Scientist: A tyrosine on a target helix meets several binder residues at this site. The target is the ATLF-like domain of calmodulin-sensitive adenylate cyclase from Bacillus anthracis: KDSINNLVKTEFTNETLDKIQQTQDLLKKIPKDVLEIYSELGGEIYFTDIDLVEHKELQDLSEEEKNSMNSRGEKVPFASRFVFEKKRETPKLIINIKDYAINSEQSKEVYYEIGKGISLDIISKDKSLDPEFLNLIKSLSDDSDSSDLLFSQKFKEKLELNNKSIDINFIKENLTEFQHAFSLAFSYYFAPDHRTVLELYAPDMFEYMNKLEK

The starting minibinder has 91 residues: SSEKREEVKKLTRDLLDAIRDRFPGVPPEVRAFMDAVRARVDVLEIKDSIDLLEELYDLAEEKGASSAFILLILQAIKRVSREYGKVLAAE

In silico complex, binder last:
């Protein structure tokens, strides 16, 4: 009756004590509150020793999904994916234990991917968006420090072309950019060495993350 | 104007102080360089201060400072450059 056991799964070609230990070490670096939020959304984390380029579940990605990026702007194979197109929006994070080094830099990448899954609840798959998040994005767009930190250059240009008008249609057309901003801030917040970045350069987002943590 | 230029210098000092106070664990060479830049902000041309901040960024990468510290310096460069650009445009 451990929700963590239902959250975490393994897909090893051969199971060894080293791989199990490595998986446990990675899990210990993720705050329990973060894992609980992700689990409540039905999210799953799969640890594998299979090269992500060769992973079956990643072979059927659409072109849009294949062009998705991690927090460093790099394409898969490191980053996980949300559920496959034929499934509902249950988040699924796939981590190749051979590609992941356990340090503060690499744990930030895991938080980013978890944030992408959590953002599904906030940004919404339907027409009803969280008003608090919408107001936050509007505030960030008006603050050069915040937008420089959290928005891609492409997205900043789109905002200017739209006269910084942010409505539901604009959000739906740019969901990936809103997910990116949320995921990036989420990763900075839960990697404590990085909270100062939000506090100094995106204080409204820092406050929003504080409310999410409780 | 002279008043606006002093505002940019004050911004630069305040950002460096905030970064130093909130992130004290940096490699000694990076800390020494940051302190040297901080000490000269008031007497340097703003462009020269920006150049030194860019050198600080490069040194931090070379000496393996944390990614959080490097990001703080990068954002400081962006903000100071943006405010300096506003001063130049008004002149």
């Amino acid at each position: 009756k451990d929700s963590i056991n239902n959250l975490v799964k393994t897909e090893f070609t051969n199971e060894t004590l080293d791989k199990i230990q490595q998986t446990q070490d990675l899990l210990k670096k993720i705050p329990k509150d973060v894992l609980e939020i992700y689990s409540e959304l039905g999210g799953e984390i799969y640890f594998t020793d299979i090269d992500l380029v060769e992973h079956k579940e990643l072979q059927d990605l659409s072109e849009e999904e294949k062009n998705s990026m991690n927090s460093r702007g790099e394409k898969v194979p490191f980053a996980s994916r949300f559920v496959f197109e034929k499934k509902r929006e249950t988040p699924k994070l796939i981590i190749n234990i051979k590609d992941y080094a356990i340090n503060s830099e690499q744990s930030k990448e895991v938080y980013y991917e978890i944030g992408k899954g959590i953002s599904l609840d906030i940004i919404s798959k339907d027409k009803s968006l969280d008003p608090e998040f919408l107001n936050l994005i509007k505030s960030l767009s008006d603050d050069s420090d915040s937008s420089d930190l959290l928005f891609s250059q492409k997205f900043k240009e789109k905002l200017e072309l739209n006269n910084k008008s942010i409505d539901i249609n604009f959000i739906k057309e740019n969901l990936t950019e809103f997910q990116h901003a949320f995921s990036l801030a989420f990763s900075y917040y839960f990697a404590p060495d990085h909270r100062t970045v939000l506090e100094l350069y995106a204080p409204d987002m820092f406050e929003y993350m504080n409310k999410l943590e409780k | 104007s002279s008043e606006k230029r002093e505002e940019v210098k004050k911004l630069t000092r305040d950002l460096l102080d905030a970064i130093r106070d909130r992130f004290p664990g940096v490699p000694p060479e990076v800390r020494a360089f940051m302190d040297a830049v901080r000490a000269r902000v008031d007497v340097l041309e703003i462009k020269d201060s920006i150049d030194l901040l860019e050198e600080l960024y490069d040194l931090a990468e070379e000496k393996g400072a944390s990614s959080a510290f490097i990001l703080l310096i990068l954002q400081a460069i962006k903000r100071v450059s943006r405010e300096y650009g506003k001063v130049l445009a008004a002149e």

How do they fit together?

Colleague: All structures and outcomes here are computed predictions, untested by experiment. That tyrosine, target Y201, meets binder L15 from helix 1 and L72, Q75 and A76 from helix 4. Toward one end of helix 4, S67 hydrogen-bonds to target E105 and H194. Toward the other, R79 and R82 form salt bridges with target aspartates.

Scientist: Call the best design so far the template. How do V37I in helix 2 and L72A in helix 4 affect the favourability of binding?

Colleague: It is predicted to rise, so this becomes the template. Position 37 has no stable target contact either way. A72 gives up leucine's packing against target V197 and Y201 but keeps the backbone hydrogen bond to Y201. Binder F23 gains target T196, while A68 loses target D193. A smaller residue may let the helix settle differently, though neither swap is isolated.

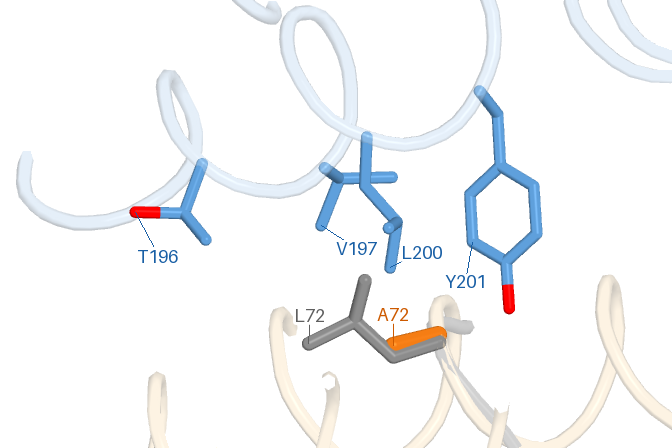
L72A, with the old side chain gray, the new one orange, and target T196, V197, L200 and Y201 blue. Dashes in these pictures mark polar contacts in a single prediction; the text goes by what most predictions agree on, which may be fewer bonds.

Scientist: Does R82S, in helix 4, weaken or strengthen the association?

Colleague: Neither, by prediction, and the template stays. Arginine lies against target S144 and pairs with D145 and D148, whereas serine only grazes D148. New contacts from binder L15, S67 and A68 may compensate.

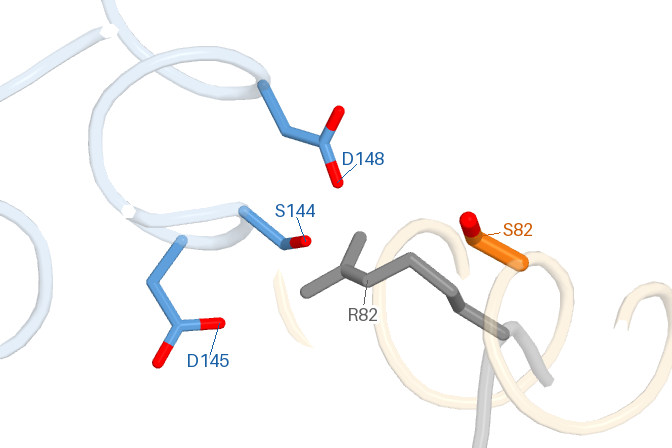
R82S beside target S144, D145 and D148.

Scientist: Does A72Y make the binder less effective?

Colleague: Yes, predicted binding is far worse. Alanine allows a backbone hydrogen bond to target Y201, but with tyrosine the binder has no reliable placement. The ring is probably too bulky here.

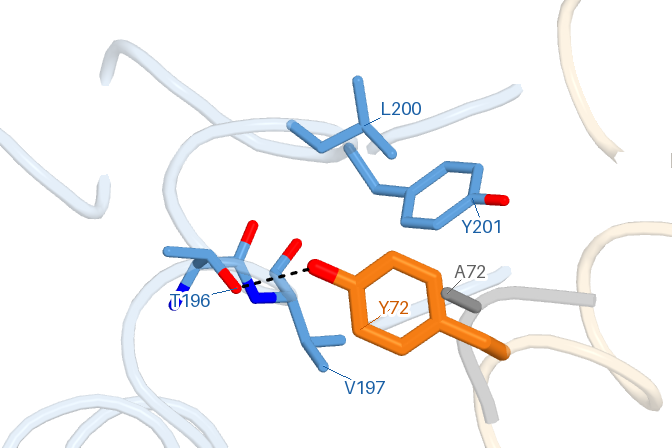
A72Y beside target V197, L200 and Y201.

Scientist: What happens to binding with I19L in helix 1, plus S67Y and A72M?

Colleague: Its computed favourability drops sharply. In the template, I19 brushes target L200 and Y201, S67 hydrogen-bonds to target H194, and A72 bonds to Y201. This design has no dependable docking. Enlarging two small interface residues may crowd the site, but no single swap can be blamed.

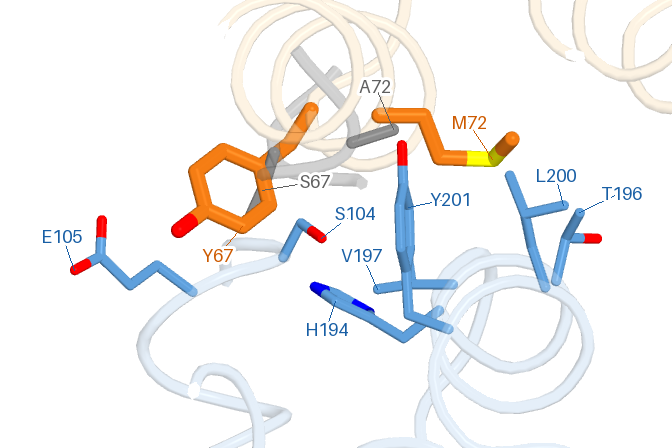
A72M and S67Y with target E105, H194, V197 and Y201.

Scientist: Do R22L in helix 1, S67T and Q75V loosen or tighten the association?

Colleague: They are predicted to loosen it greatly, leaving the binder's position uncertain. The template's R22 rests against target T196, and S67 bonds to H194. Its Q75 touches target L149 and Y201 and hydrogen-bonds to the D145 backbone. Short, branched valine may not span that gap, though the other swaps could matter too.

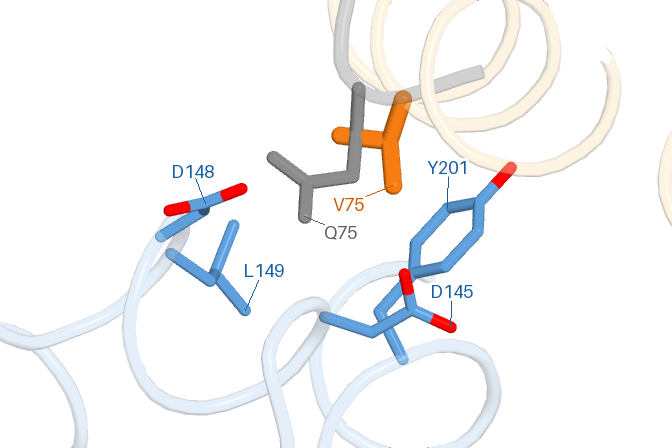
Q75V among target D145, D148, L149 and Y201.

Scientist: Is the binder less effective with I19M, K78N and R82S?

Colleague: Yes, much less in the prediction, with no trustworthy pose. In the template, I19 touches the target lightly, K78 on helix 4 skims target D148, and R82 pairs with D145 and D148. R82S alone is tolerated, so perhaps removing both positive charges near these aspartates is too much, or M19 fits poorly.

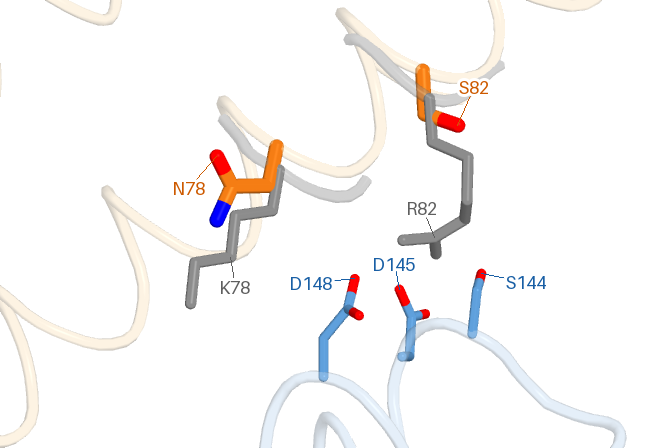
R82S and K78N near target S144, D145 and D148.

Scientist: How does binding respond to S67N, A72V and R79N?

Colleague: It is expected to be far less favourable, and no clear bound arrangement emerges. The template's S67 and A72 hydrogen-bond to target H194 and Y201, and its R79 forms a salt bridge with D145. Neutral asparagine cannot replace that charge, one possible cause among the three swaps.

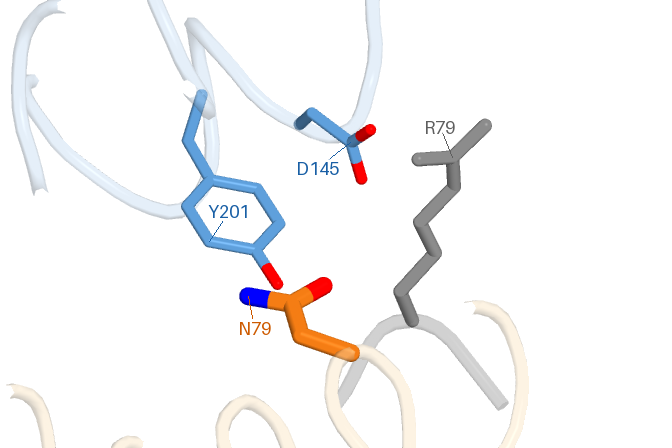
R79N with target D145 and Y201.

Scientist: Does Q75M weaken or strengthen the association?

Colleague: It strengthens the predicted association greatly, and joins V37I and L72A in the template. Methionine gives up glutamine's hydrogen bond to the target D145 backbone and nestles against D145, D148, L149 and Y201. A long, flexible, nonpolar chain probably suits the leucine and aromatic ring better than an amide does. Binder L15 and A68 also regain target Y201 and D193, and R22 trades packing for a hydrogen bond with T196.

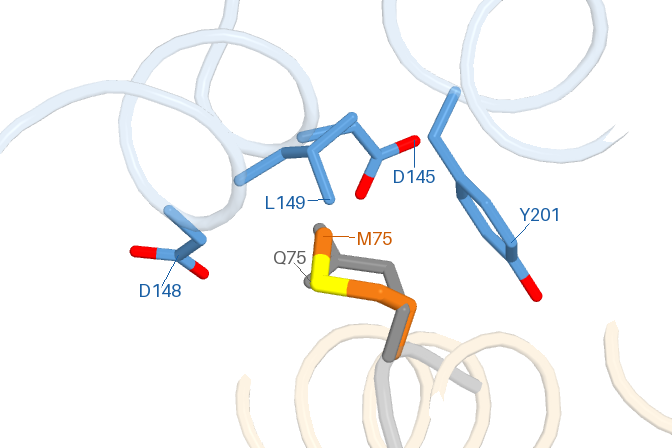
Q75M among target D145, D148, L149 and Y201.

Scientist: Do L15F, F23N and M75K render the binder less effective?

Colleague: Yes, modelled binding is far poorer, with no credible placement. The template's L15 and M75 both lean on target Y201, and its loop residue F23 on T196. Lysine may bury a charge, phenylalanine may crowd Y201, and asparagine removes a ring, but these effects cannot be separated.

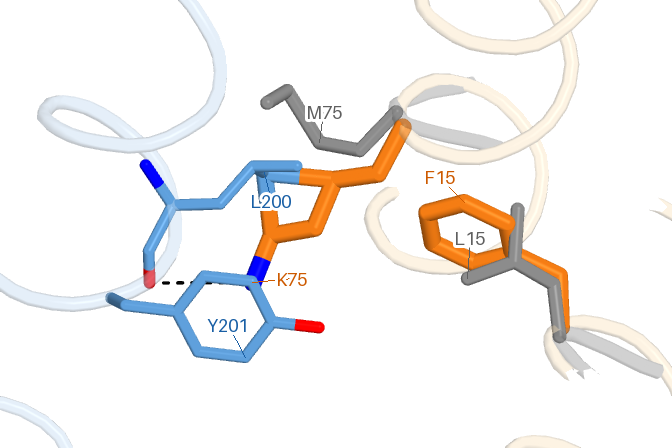
M75K and L15F near target L200 and Y201, with the old binder laid onto the new pose.

Scientist: How does E3R, early in helix 1, affect the favourability of binding?

Colleague: It is essentially unaffected in the prediction, so the template stays. Neither residue holds a target contact, which may be why reversing the charge matters little, although binder L15 loses touch with target Y201.

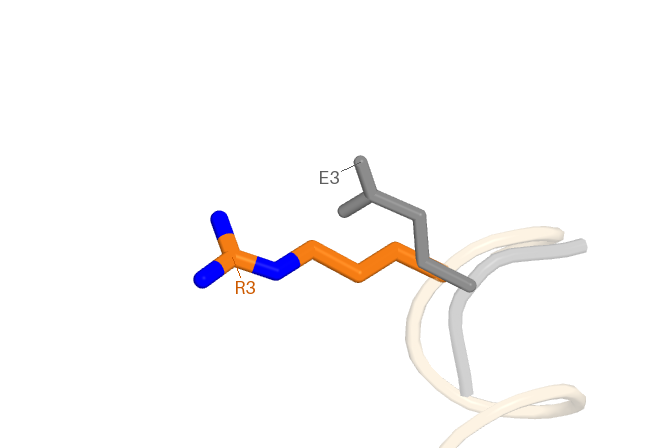
E3R, with no target residue close enough to draw.

Scientist: Is the association weaker or stronger with K4M in helix 1, plus A36G and I37V in helix 2?

Colleague: Neither, as computed, and these swaps are set aside. None of the positions engages the target before or after, though binder S67 gains a hydrogen bond to target E105. Restoring V37 without evident cost hints that L72A mattered more in the first design.

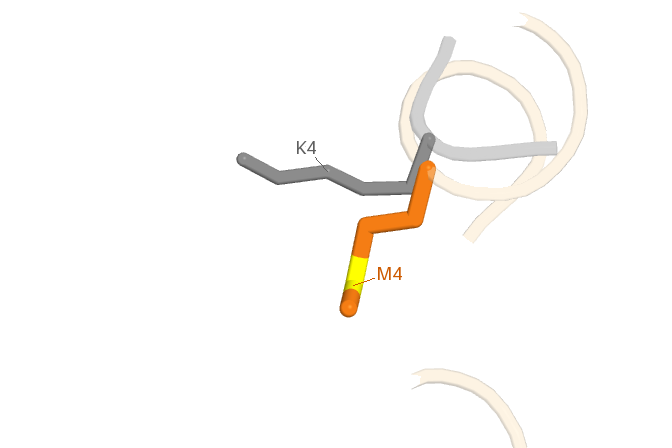
K4M, with no target residue near enough to show.

Scientist: Do K10E in helix 1, P27D in a loop and R79K make the binder less effective?

Colleague: No, it is predicted to be about equally effective, and the template is unchanged. Positions 10 and 27 make no lasting target contact. K79 keeps arginine's packing and salt bridge with target D145, suggesting that either positive residue serves.

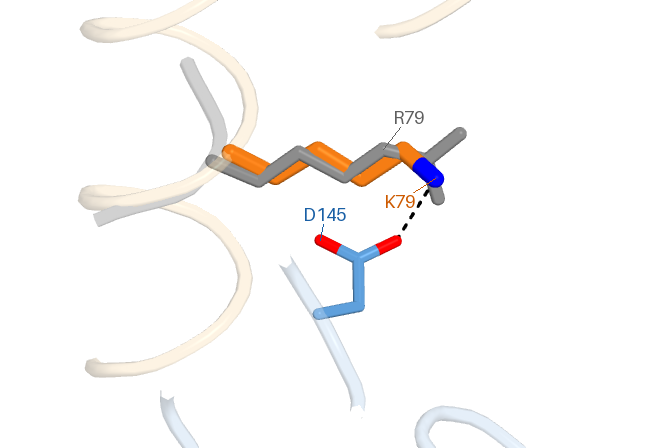
R79K beside target D145.

Scientist: What do L11N in helix 1, A36G and S49T in helix 3 do to binding?

Colleague: Its predicted favourability goes up, and all three enter the template. None has a steady target contact before or after. Binder L15 gains contact with target L200, but the contacts don't really explain the improvement.

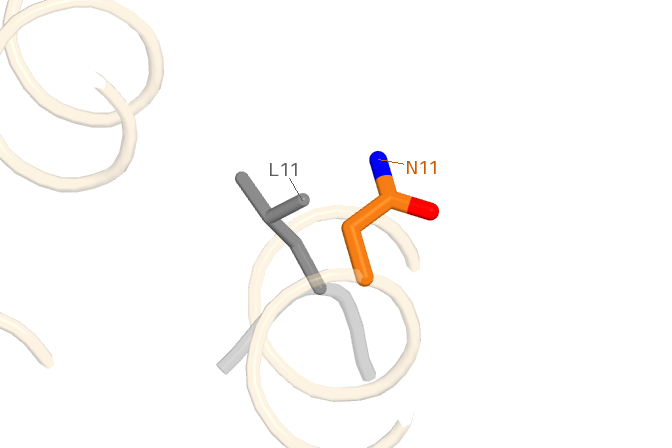
L11N, with no target residue close enough to draw.

Scientist: Does S67Y alone weaken or strengthen the association?

Colleague: It weakens the modelled association, so serine stays. Serine hydrogen-bonds to target S104 and H194, while tyrosine instead lies against E105. Its hydroxyl probably reaches too far from the backbone to make the same bonds.

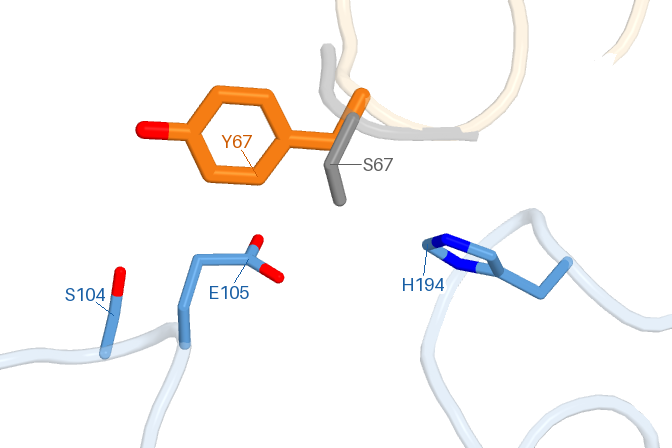
S67Y beside target S104, E105 and H194.

Scientist: Does A72V alone leave the binder less effective?

Colleague: No, predicted binding is about the same, and the template keeps alanine. Valine retains the backbone bond to target Y201 and adds packing against V197, L200 and Y201. However, binder L15 loses target L200, and R22 exchanges its hydrogen bonds to T196 for packing, so gains and losses may cancel.

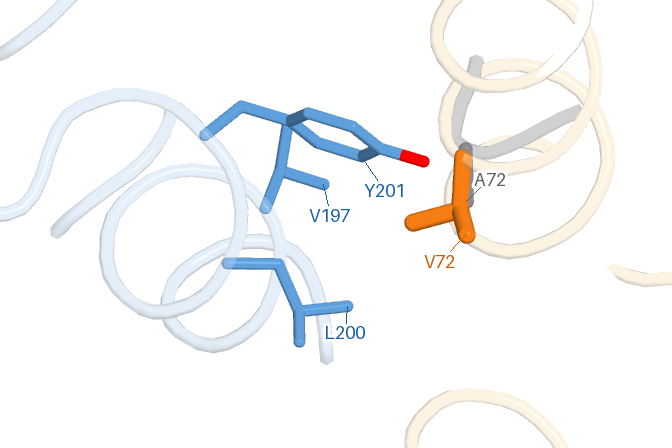
A72V beside target V197, L200 and Y201.

Scientist: Which design is best overall?

Colleague: The one carrying L11N, A36G, V37I, S49T, L72A and Q75M, predicted to bind far better than the start, with a confidently modelled interface: SSEKREEVKKNTRDLLDAIRDRFPGVPPEVRAFMDGIRARVDVLEIKDTIDLLEELYDLAEEKGASSAFILAILMAIKRVSREYGKVLAAE

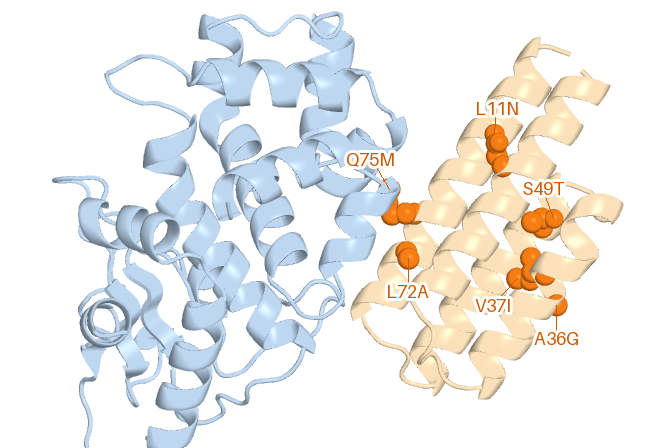
The final complex, with the target pale blue, the binder pale orange, and side chains that differ from the start as orange spheres.

Scientist: So what does this target want from a binder?

Colleague: The predictions favour an interface carried by helix 4, with a nonpolar middle: M75 against target L149 and Y201, L71 against target L149, Y188 and V197, and a small residue, alanine or valine, at 72. Binder L15, R22 and F23 support it along the target stretch from T196 to Y201.

At one end, they favour small, polar S67 bonding to target S104 and H194. At the other, they favour positive charge facing target D145 and D148, although lysine seems to serve at 79 and R82 alone is dispensable.

They disfavour tyrosine at 67 or 72. Less certainly, because those swaps come in groups, they also disfavour valine or lysine at 75, a neutral residue at 79, and removing the charges at 78 and 82 together.